Researcher: The target is a TfoX/Sxy family protein from Luteimonas, possibly a single domain of it.

Target sequence: MRTNDNEFLRFVFEQLSALPDLSAADFFGGTGIKAGTAMFAMIMDGTLYFATDEASRQEYVAFGSRRFSYRTKSRLVETKFFEVPAEVLDDRERLAEFAKCAIAVVQATSHARTRGRRKQEG

Starting minibinder: LTEAQRQAQARHMEDFLKAARRVEGASAAEFRRAFREQLQRSRPGAAAYPPLRAEIERYLEFVRNSSDEQVQALFRELHRDPLLMIEPGNQ

Modelled complex:
Amino acid sequence: MRTNDNEFLRFVFEQLSALPDLSAADFFGGTGIKAGTAMFAMIMDGTLYFATDEASRQEYVAFGSRRFSYRTKSRLVETKFFEVPAEVLDDRERLAEFAKCAIAVVQATSHARTRGRRKQEG
Amino acid sequence: LTEAQRQAQARHMEDFLKAARRVEGASAAEFRRAFREQLQRSRPGAAAYPPLRAEIERYLEFVRNSSDEQVQALFRELHRDPLLMIEPGNQ
């Protein structure tokens, strides 16, 4: 059965309507969702994922959400992106809270990696 | 996703990150060349995953039609986004 991925993306954006300056772009076969330049969410195979850190991840795990991961030739790469629980997705206020946390996570991570990467990249 | 589609996606992510390492400290023109070469190398394997193949074709067109600065900016943005995705211990 072929699904309408544009329809799910539109639904996700409607649910996130309280947040300003959101955009979507292609991301390795799925869709990345950005706040400004920070990609805090993605849609892969019809599932919405948000970025997490060690603290925020625990609530996702409590909901039973799965981590997005993929396998390369020699290792499993586990990402920091976790499935947004369906009950959160359907509740705009809860979704906005989860999204703001995810935005903060990726903004903090981006700043830290930019500083360290600048030194390492030389 | 099927297993073949997952592998195509994973190979493209891995190949992109390898290209990013090669261009550390490089000029904007070198970013364009590395990005085009990586996209062209990834294109055949992406046949297993049509949305990924279409994405690669759009990026190749962008690379052809944009300034060196625009290509470098997109490359750096895509490079940052995969790093934000990956757990630090898996890099």

Modeller: All structures and binding outcomes here are computed predictions, not measurements.

Researcher: Is the binder better with p.Glu55Ala and p.Leu84Phe?

Modeller: No, it is predicted to be far poorer, with no reliable binding pose. In the baseline, helix 3's Glu55 hydrogen-bonds to the backbone of target Phe28 and Gly29, which an alanine side chain cannot do. Helix 4's Leu84 rests against target Thr109 and Ser110, where phenylalanine may be too bulky. Either substitution could be responsible.

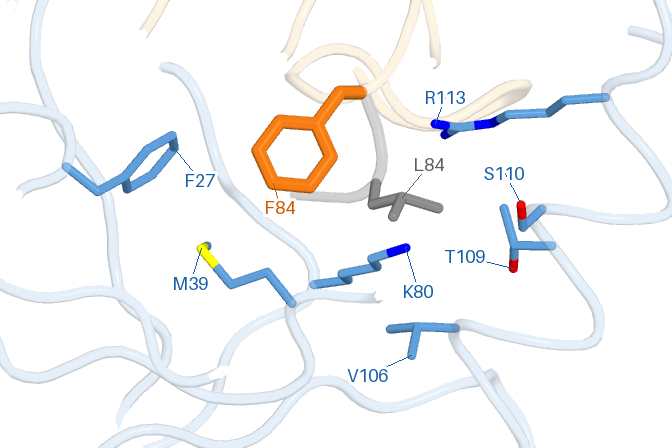
p.Leu84Phe near target Thr109 and Ser110, with the old side chain gray, the new one orange and target residues blue. Each close-up shows one of several predicted models, with close polar atoms joined by dashes; a bond that most other predictions lack is treated as absent in the text.

Researcher: Does p.Leu83Lys make it stickier?

Modeller: No, far less sticky in the prediction, and its placement becomes uncertain. Leu83, in helix 4, only grazes target Arg113, so lost packing explains little. Repulsion between lysine and that arginine is more plausible.

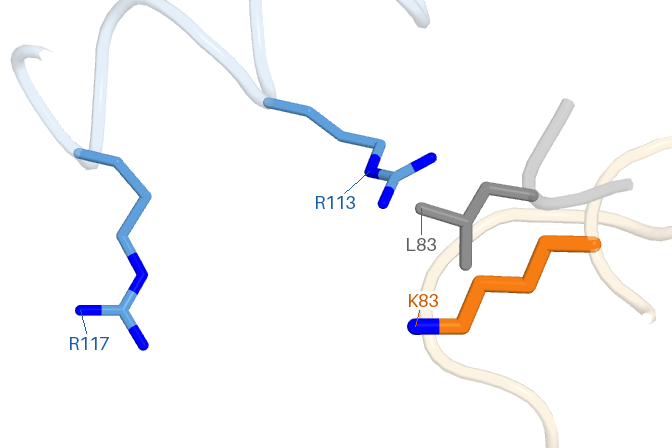
p.Leu83Lys near target Arg113 and Arg117.

Researcher: Do p.Met13Tyr and p.Tyr49Leu enhance affinity?

Modeller: No, predicted affinity is greatly diminished, again without a dependable pose. Helix 1's Met13 lies against target Phe28 and Tyr70, where a rigid ring might not fit. Loop residue Tyr49 hydrogen-bonds to the target's Gly29 backbone, and leucine lacks its hydroxyl. The effects cannot be separated.

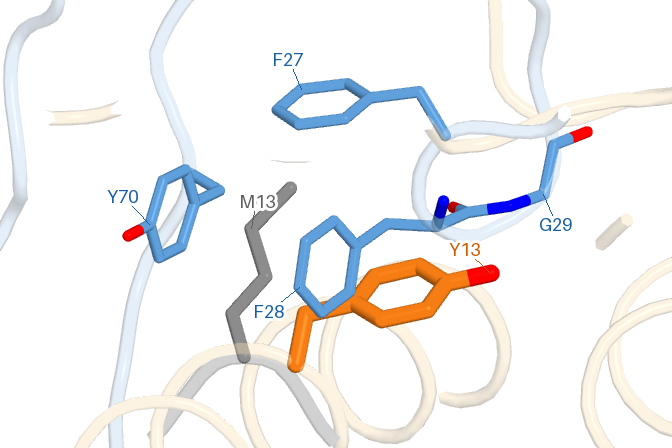
p.Met13Tyr, overlaid on the baseline pose, near target Phe28 and Tyr70.

Researcher: Imagine only p.Glu55Gln and p.Asn90Asp differ from the baseline. How does affinity compare?

Modeller: It is predicted to be much lower, with no trustworthy arrangement. Glutamine keeps Glu55's shape but may accept the target's backbone hydrogen bonds less well. Aspartate adds charge where the binder's tail touches target Val77. Either could matter.

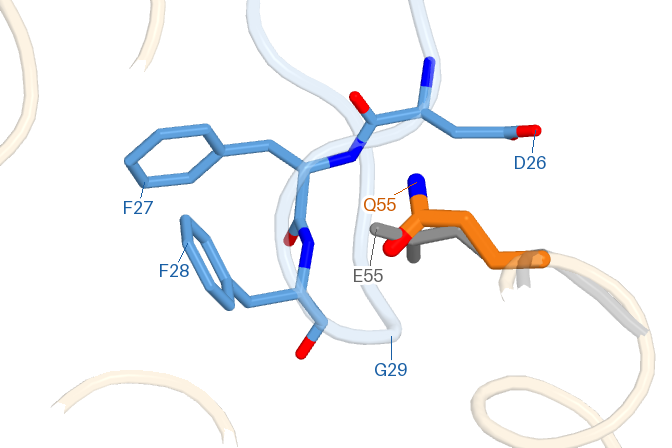
p.Glu55Gln, overlaid on the baseline pose, near target Phe28 and Gly29.

Researcher: Is the p.Pro82Phe version a better binder?

Modeller: Yes, it is predicted to be far better, and becomes the baseline. In helix 4, Pro82 contacts target Phe27 and Phe28, whereas phenylalanine reaches Phe28 and Tyr70. The larger ring probably fills this aromatic patch more completely. That apparently outweighs binder Glu55 now sitting near the target's like-charged Asp26.

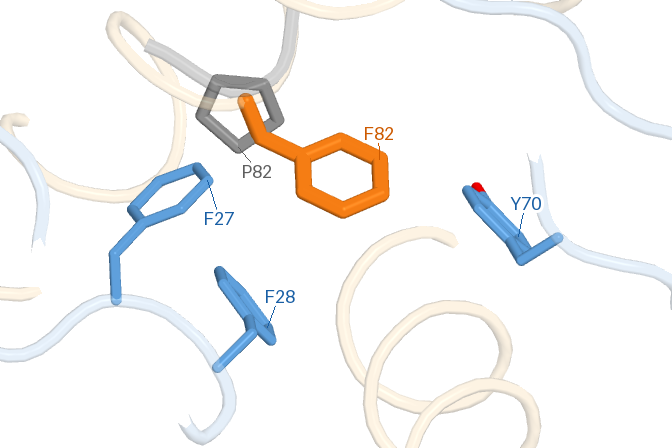
p.Pro82Phe with target Phe27, Phe28 and Tyr70.

Researcher: Do p.Glu14Asp and p.Pro44Ala make it stickier?

Modeller: No, it is modelled as about equally sticky, so neither is kept. The shorter acid in helix 1 still touches target Thr72, and position 44, in helix 2, has no lasting target contact either way.

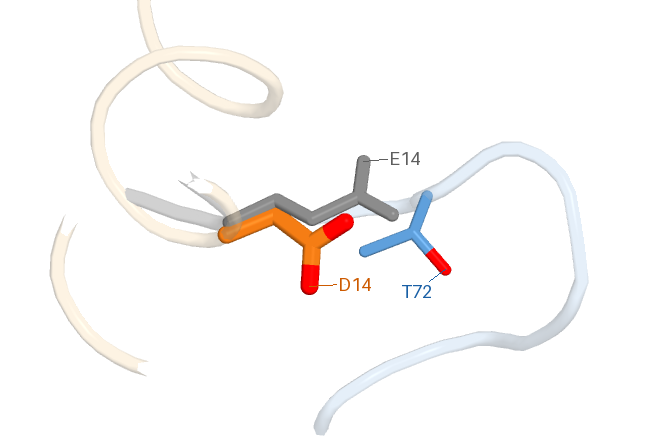
p.Glu14Asp beside target Thr72.

Researcher: Is affinity enhanced by p.Glu77Tyr and p.Asp81Asn?

Modeller: No, computed affinity is comparable, and the baseline stays. These helix 4 acids give up their salt bridges to target Lys34. However, Tyr77 lies along that lysine and hydrogen-bonds to it, while Asn81 keeps its packing on target Phe27 and Met39 and bonds to the backbone of Thr37 and Met39. Neutral polar contacts seem to compensate.

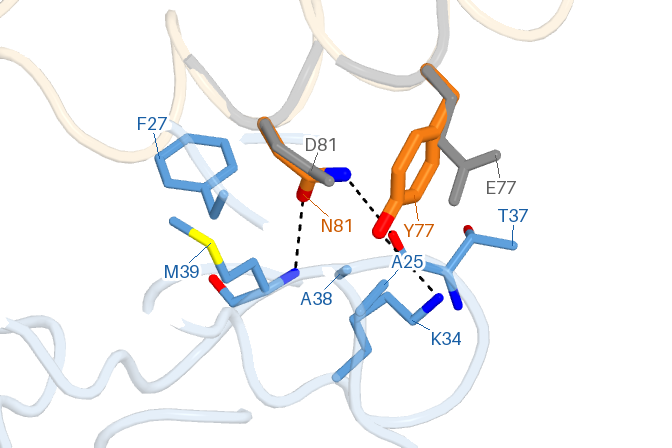
p.Asp81Asn and p.Glu77Tyr with target Phe27, Lys34, Thr37 and Met39.

Researcher: Suppose we have p.Phe16Leu and p.Glu55Lys. How does affinity compare?

Modeller: It is predicted to be much lower. Leu16, in helix 1, still touches target Phe28. Lys55 gains a salt bridge with target Asp26, but trades the backbone bonds at Phe28 and Gly29 for Gly30. Binder Gln9 and Tyr49 also lose their bonds to that stretch. This network likely matters more than matching Asp26's charge.

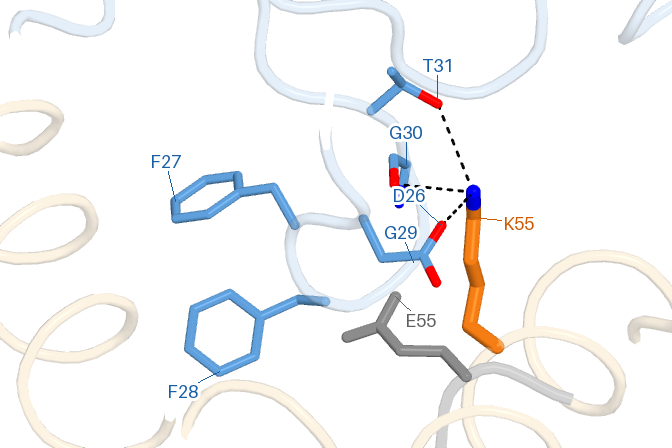
p.Glu55Lys with target Asp26, Phe28, Gly29 and Gly30.

Researcher: Do p.Leu52Ile and p.Glu87Leu give a better binder?

Modeller: No, the predictions are on par, so neither is adopted. Helix 3's Ile52 covers target Phe28 and Gly29 as leucine does. In the tail, Leu87 loses the salt bridges to target Arg57 and Arg67 but keeps the backbone pairing with Glu78, suggesting the charge is dispensable. Binder Tyr49's bond to Gly29 also goes, without evident cost.

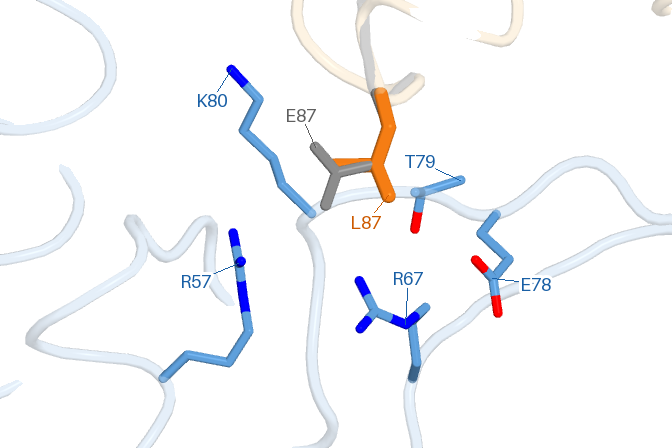
p.Glu87Leu with target Arg57, Arg67 and Glu78.

Researcher: Is it stickier with p.Phe16Leu and p.Arg58Phe?

Modeller: No, predicted stickiness is about equal, and the baseline stands. Leu16 retains contact with target Phe28, while helix 3's position 58 loses its salt bridge to target Asp26 and all steady contact. Since Leu16 is tolerated here, Lys55 is the likelier cause of the earlier drop.

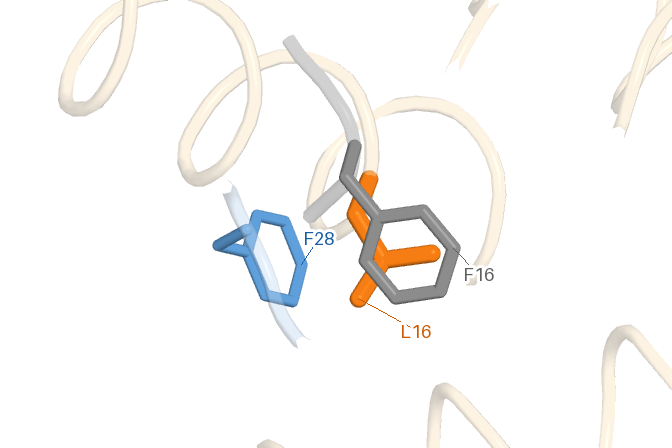
p.Phe16Leu beside target Phe28.

Researcher: Does p.Gln9Met enhance affinity?

Modeller: No, predicted affinity is comparable, so Gln9 stays. This helix 1 position exchanges a hydrogen bond to the target's Phe28 backbone for nonpolar contact with target Met44 and Phe68, apparently an even trade.

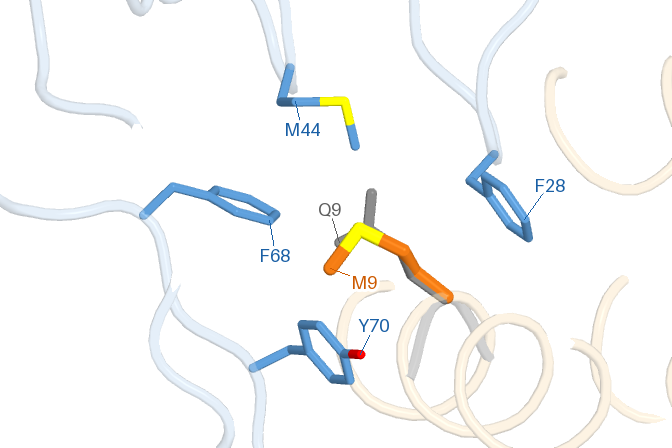
p.Gln9Met with target Phe28, Met44 and Phe68.

Researcher: Picture a variant with p.Gln38Leu and p.Arg76Gln. How does affinity compare?

Modeller: It is predicted to be higher, and both substitutions join the baseline. Neither position, in helices 2 and 4 respectively, touches the target consistently before or after. The contacts do not explain the gain, and neither substitution can be credited alone.

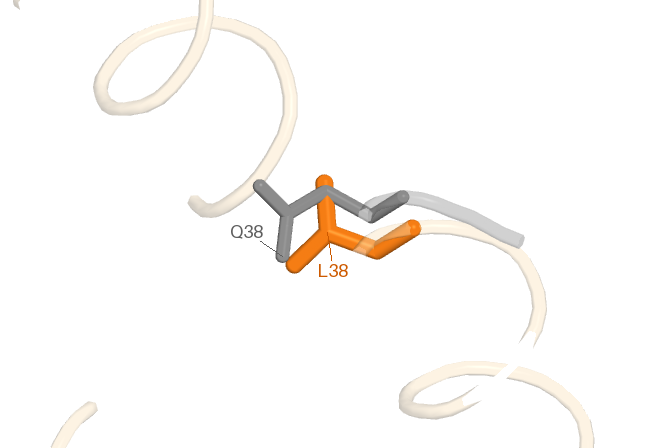
p.Gln38Leu, with no target residue close enough to draw.

Researcher: Does p.Glu24Ala make a better binder?

Modeller: No, it is predicted to be on par and is not kept. This loop position has no persistent target contact with either side chain.

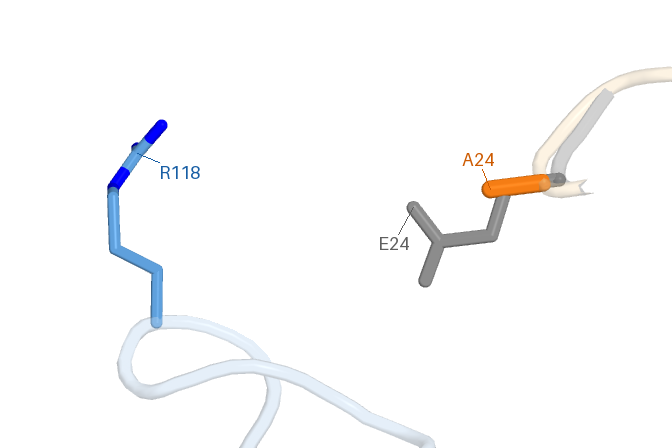
p.Glu24Ala with target Arg118.

Researcher: Does p.Gln9Lys make it stickier?

Modeller: No, about equally sticky in the model, leaving the baseline unchanged. Lysine swaps the bond to the target's Phe28 backbone for a salt bridge with target Asp45. Binder Tyr49 moves its hydrogen bond from Gly29 to Asp45, while binder Leu1 loses its own there. These shifts seem to cancel.

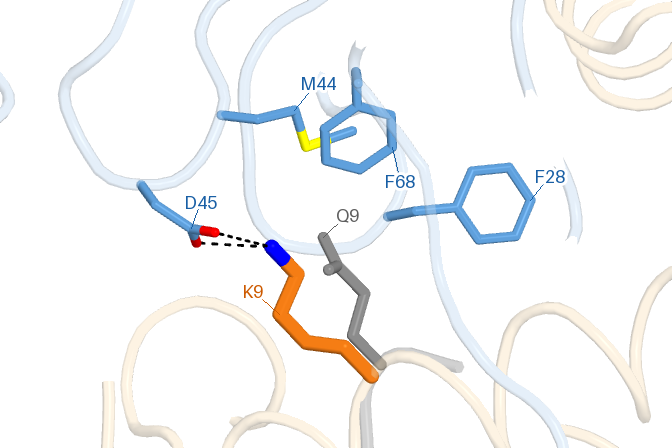
p.Gln9Lys with target Phe28 and Asp45.

Researcher: Is affinity enhanced with p.Asp81Gly and p.Met85Arg?

Modeller: No, predicted affinity is sharply diminished. Helix 4's Met85 nestles among target Phe27, Met42, Thr79 and Phe81 and pairs with Lys80's backbone, whereas arginine merely brushes Lys80. Gly81 loses the salt bridge to target Lys34 and most of its packing, and binder Leu84's bond to Lys80 disappears. Charge probably suits this greasy pocket poorly, though glycine may also loosen the helix.

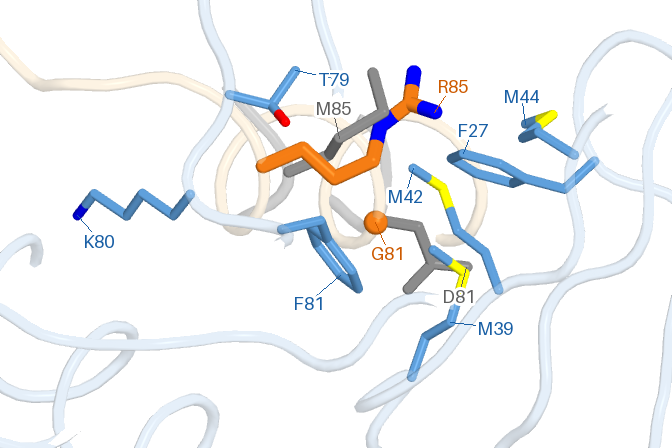
p.Met85Arg and p.Asp81Gly with target Phe27, Met39, Met42, Lys80 and Phe81.

Researcher: Imagine p.Leu83Gln with p.Leu84Gln. How does affinity compare?

Modeller: Computed affinity is roughly unchanged, so the leucines stay. Gln83 has less contact with target Arg113 than leucine does. Gln84 keeps the backbone bond to target Lys80 and adds hydrogen bonds to Ser110 and Val106's backbone. This edge evidently accepts polar groups, which supports charge being the trouble with Lys83.

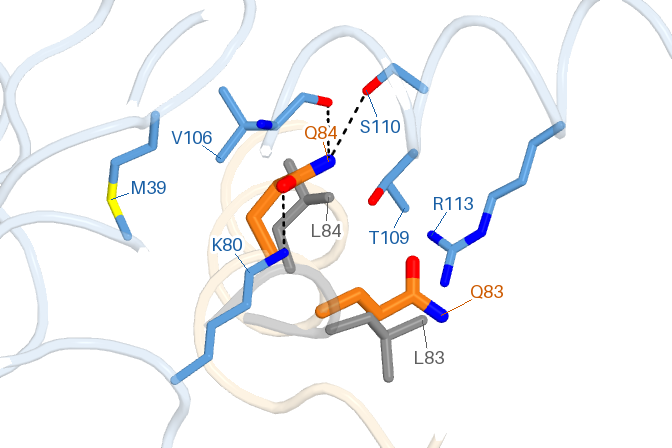
p.Leu84Gln and p.Leu83Gln with target Lys80, Val106, Ser110 and Arg113.

Researcher: Does p.Gln9Met give a better binder on the current baseline?

Modeller: No, the predictions are again on par, and it is not adopted. Methionine gives up the bond to the target's Phe28 backbone and leans on target Phe68, seemingly another balanced exchange.

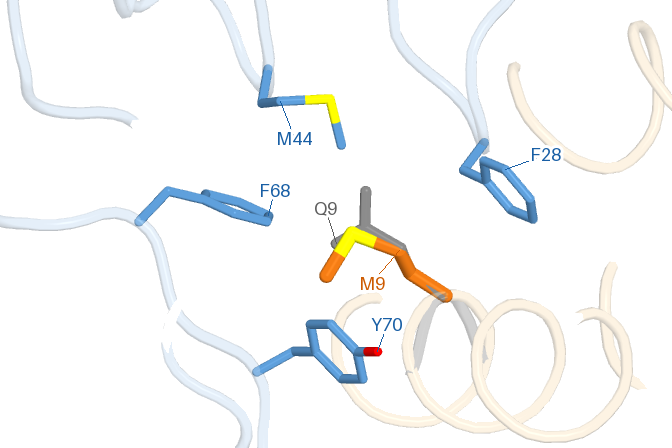
p.Gln9Met with target Phe28, Met44 and Phe68.

Researcher: Which design is best overall?

Modeller: The one carrying p.Gln38Leu, p.Arg76Gln and p.Pro82Phe. It is predicted to bind far better than the start, with a confidently modelled interface.

Final sequence: LTEAQRQAQARHMEDFLKAARRVEGASAAEFRRAFRELLQRSRPGAAAYPPLRAEIERYLEFVRNSSDEQVQALFQELHRDFLLMIEPGNQ

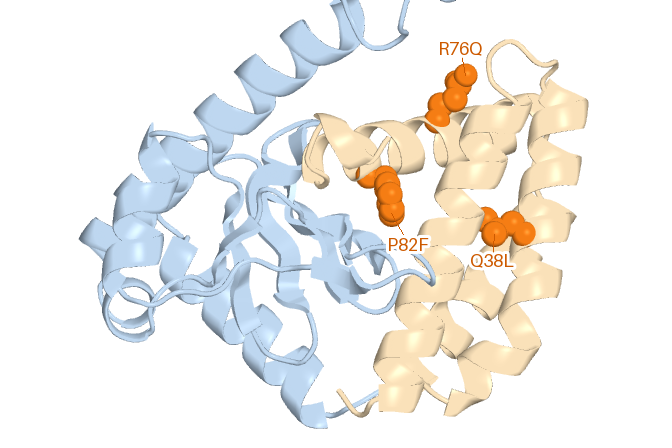
The final complex, with the target pale blue, the binder pale orange and side chains that differ from the start as orange spheres.

Researcher: What does this target want from a binder?

Modeller: The predictions favor nonpolar coverage of target Phe27, Phe28 and Tyr70. The clearest gain comes from phenylalanine at binder position 82, alongside Met13 and hydrophobic residues at 16 and 52. They also favor keeping binder Glu55 against the target's Phe28 and Gly29 backbone, Met85 in its pocket, and backbone pairing with target Glu78 and Lys80. The evidence for Met13, Glu55 and Met85 comes only from paired substitutions.

Salt bridges from binder positions 58, 77, 81 and 87 appear replaceable. Position 9 accepts glutamine, methionine or lysine, and positions 83 and 84 tolerate leucine or glutamine. The predictions argue against lysine at 83, near target Arg113, and, less directly, against replacing Glu55, putting tyrosine at 13, or combining glycine at 81 with arginine at 85.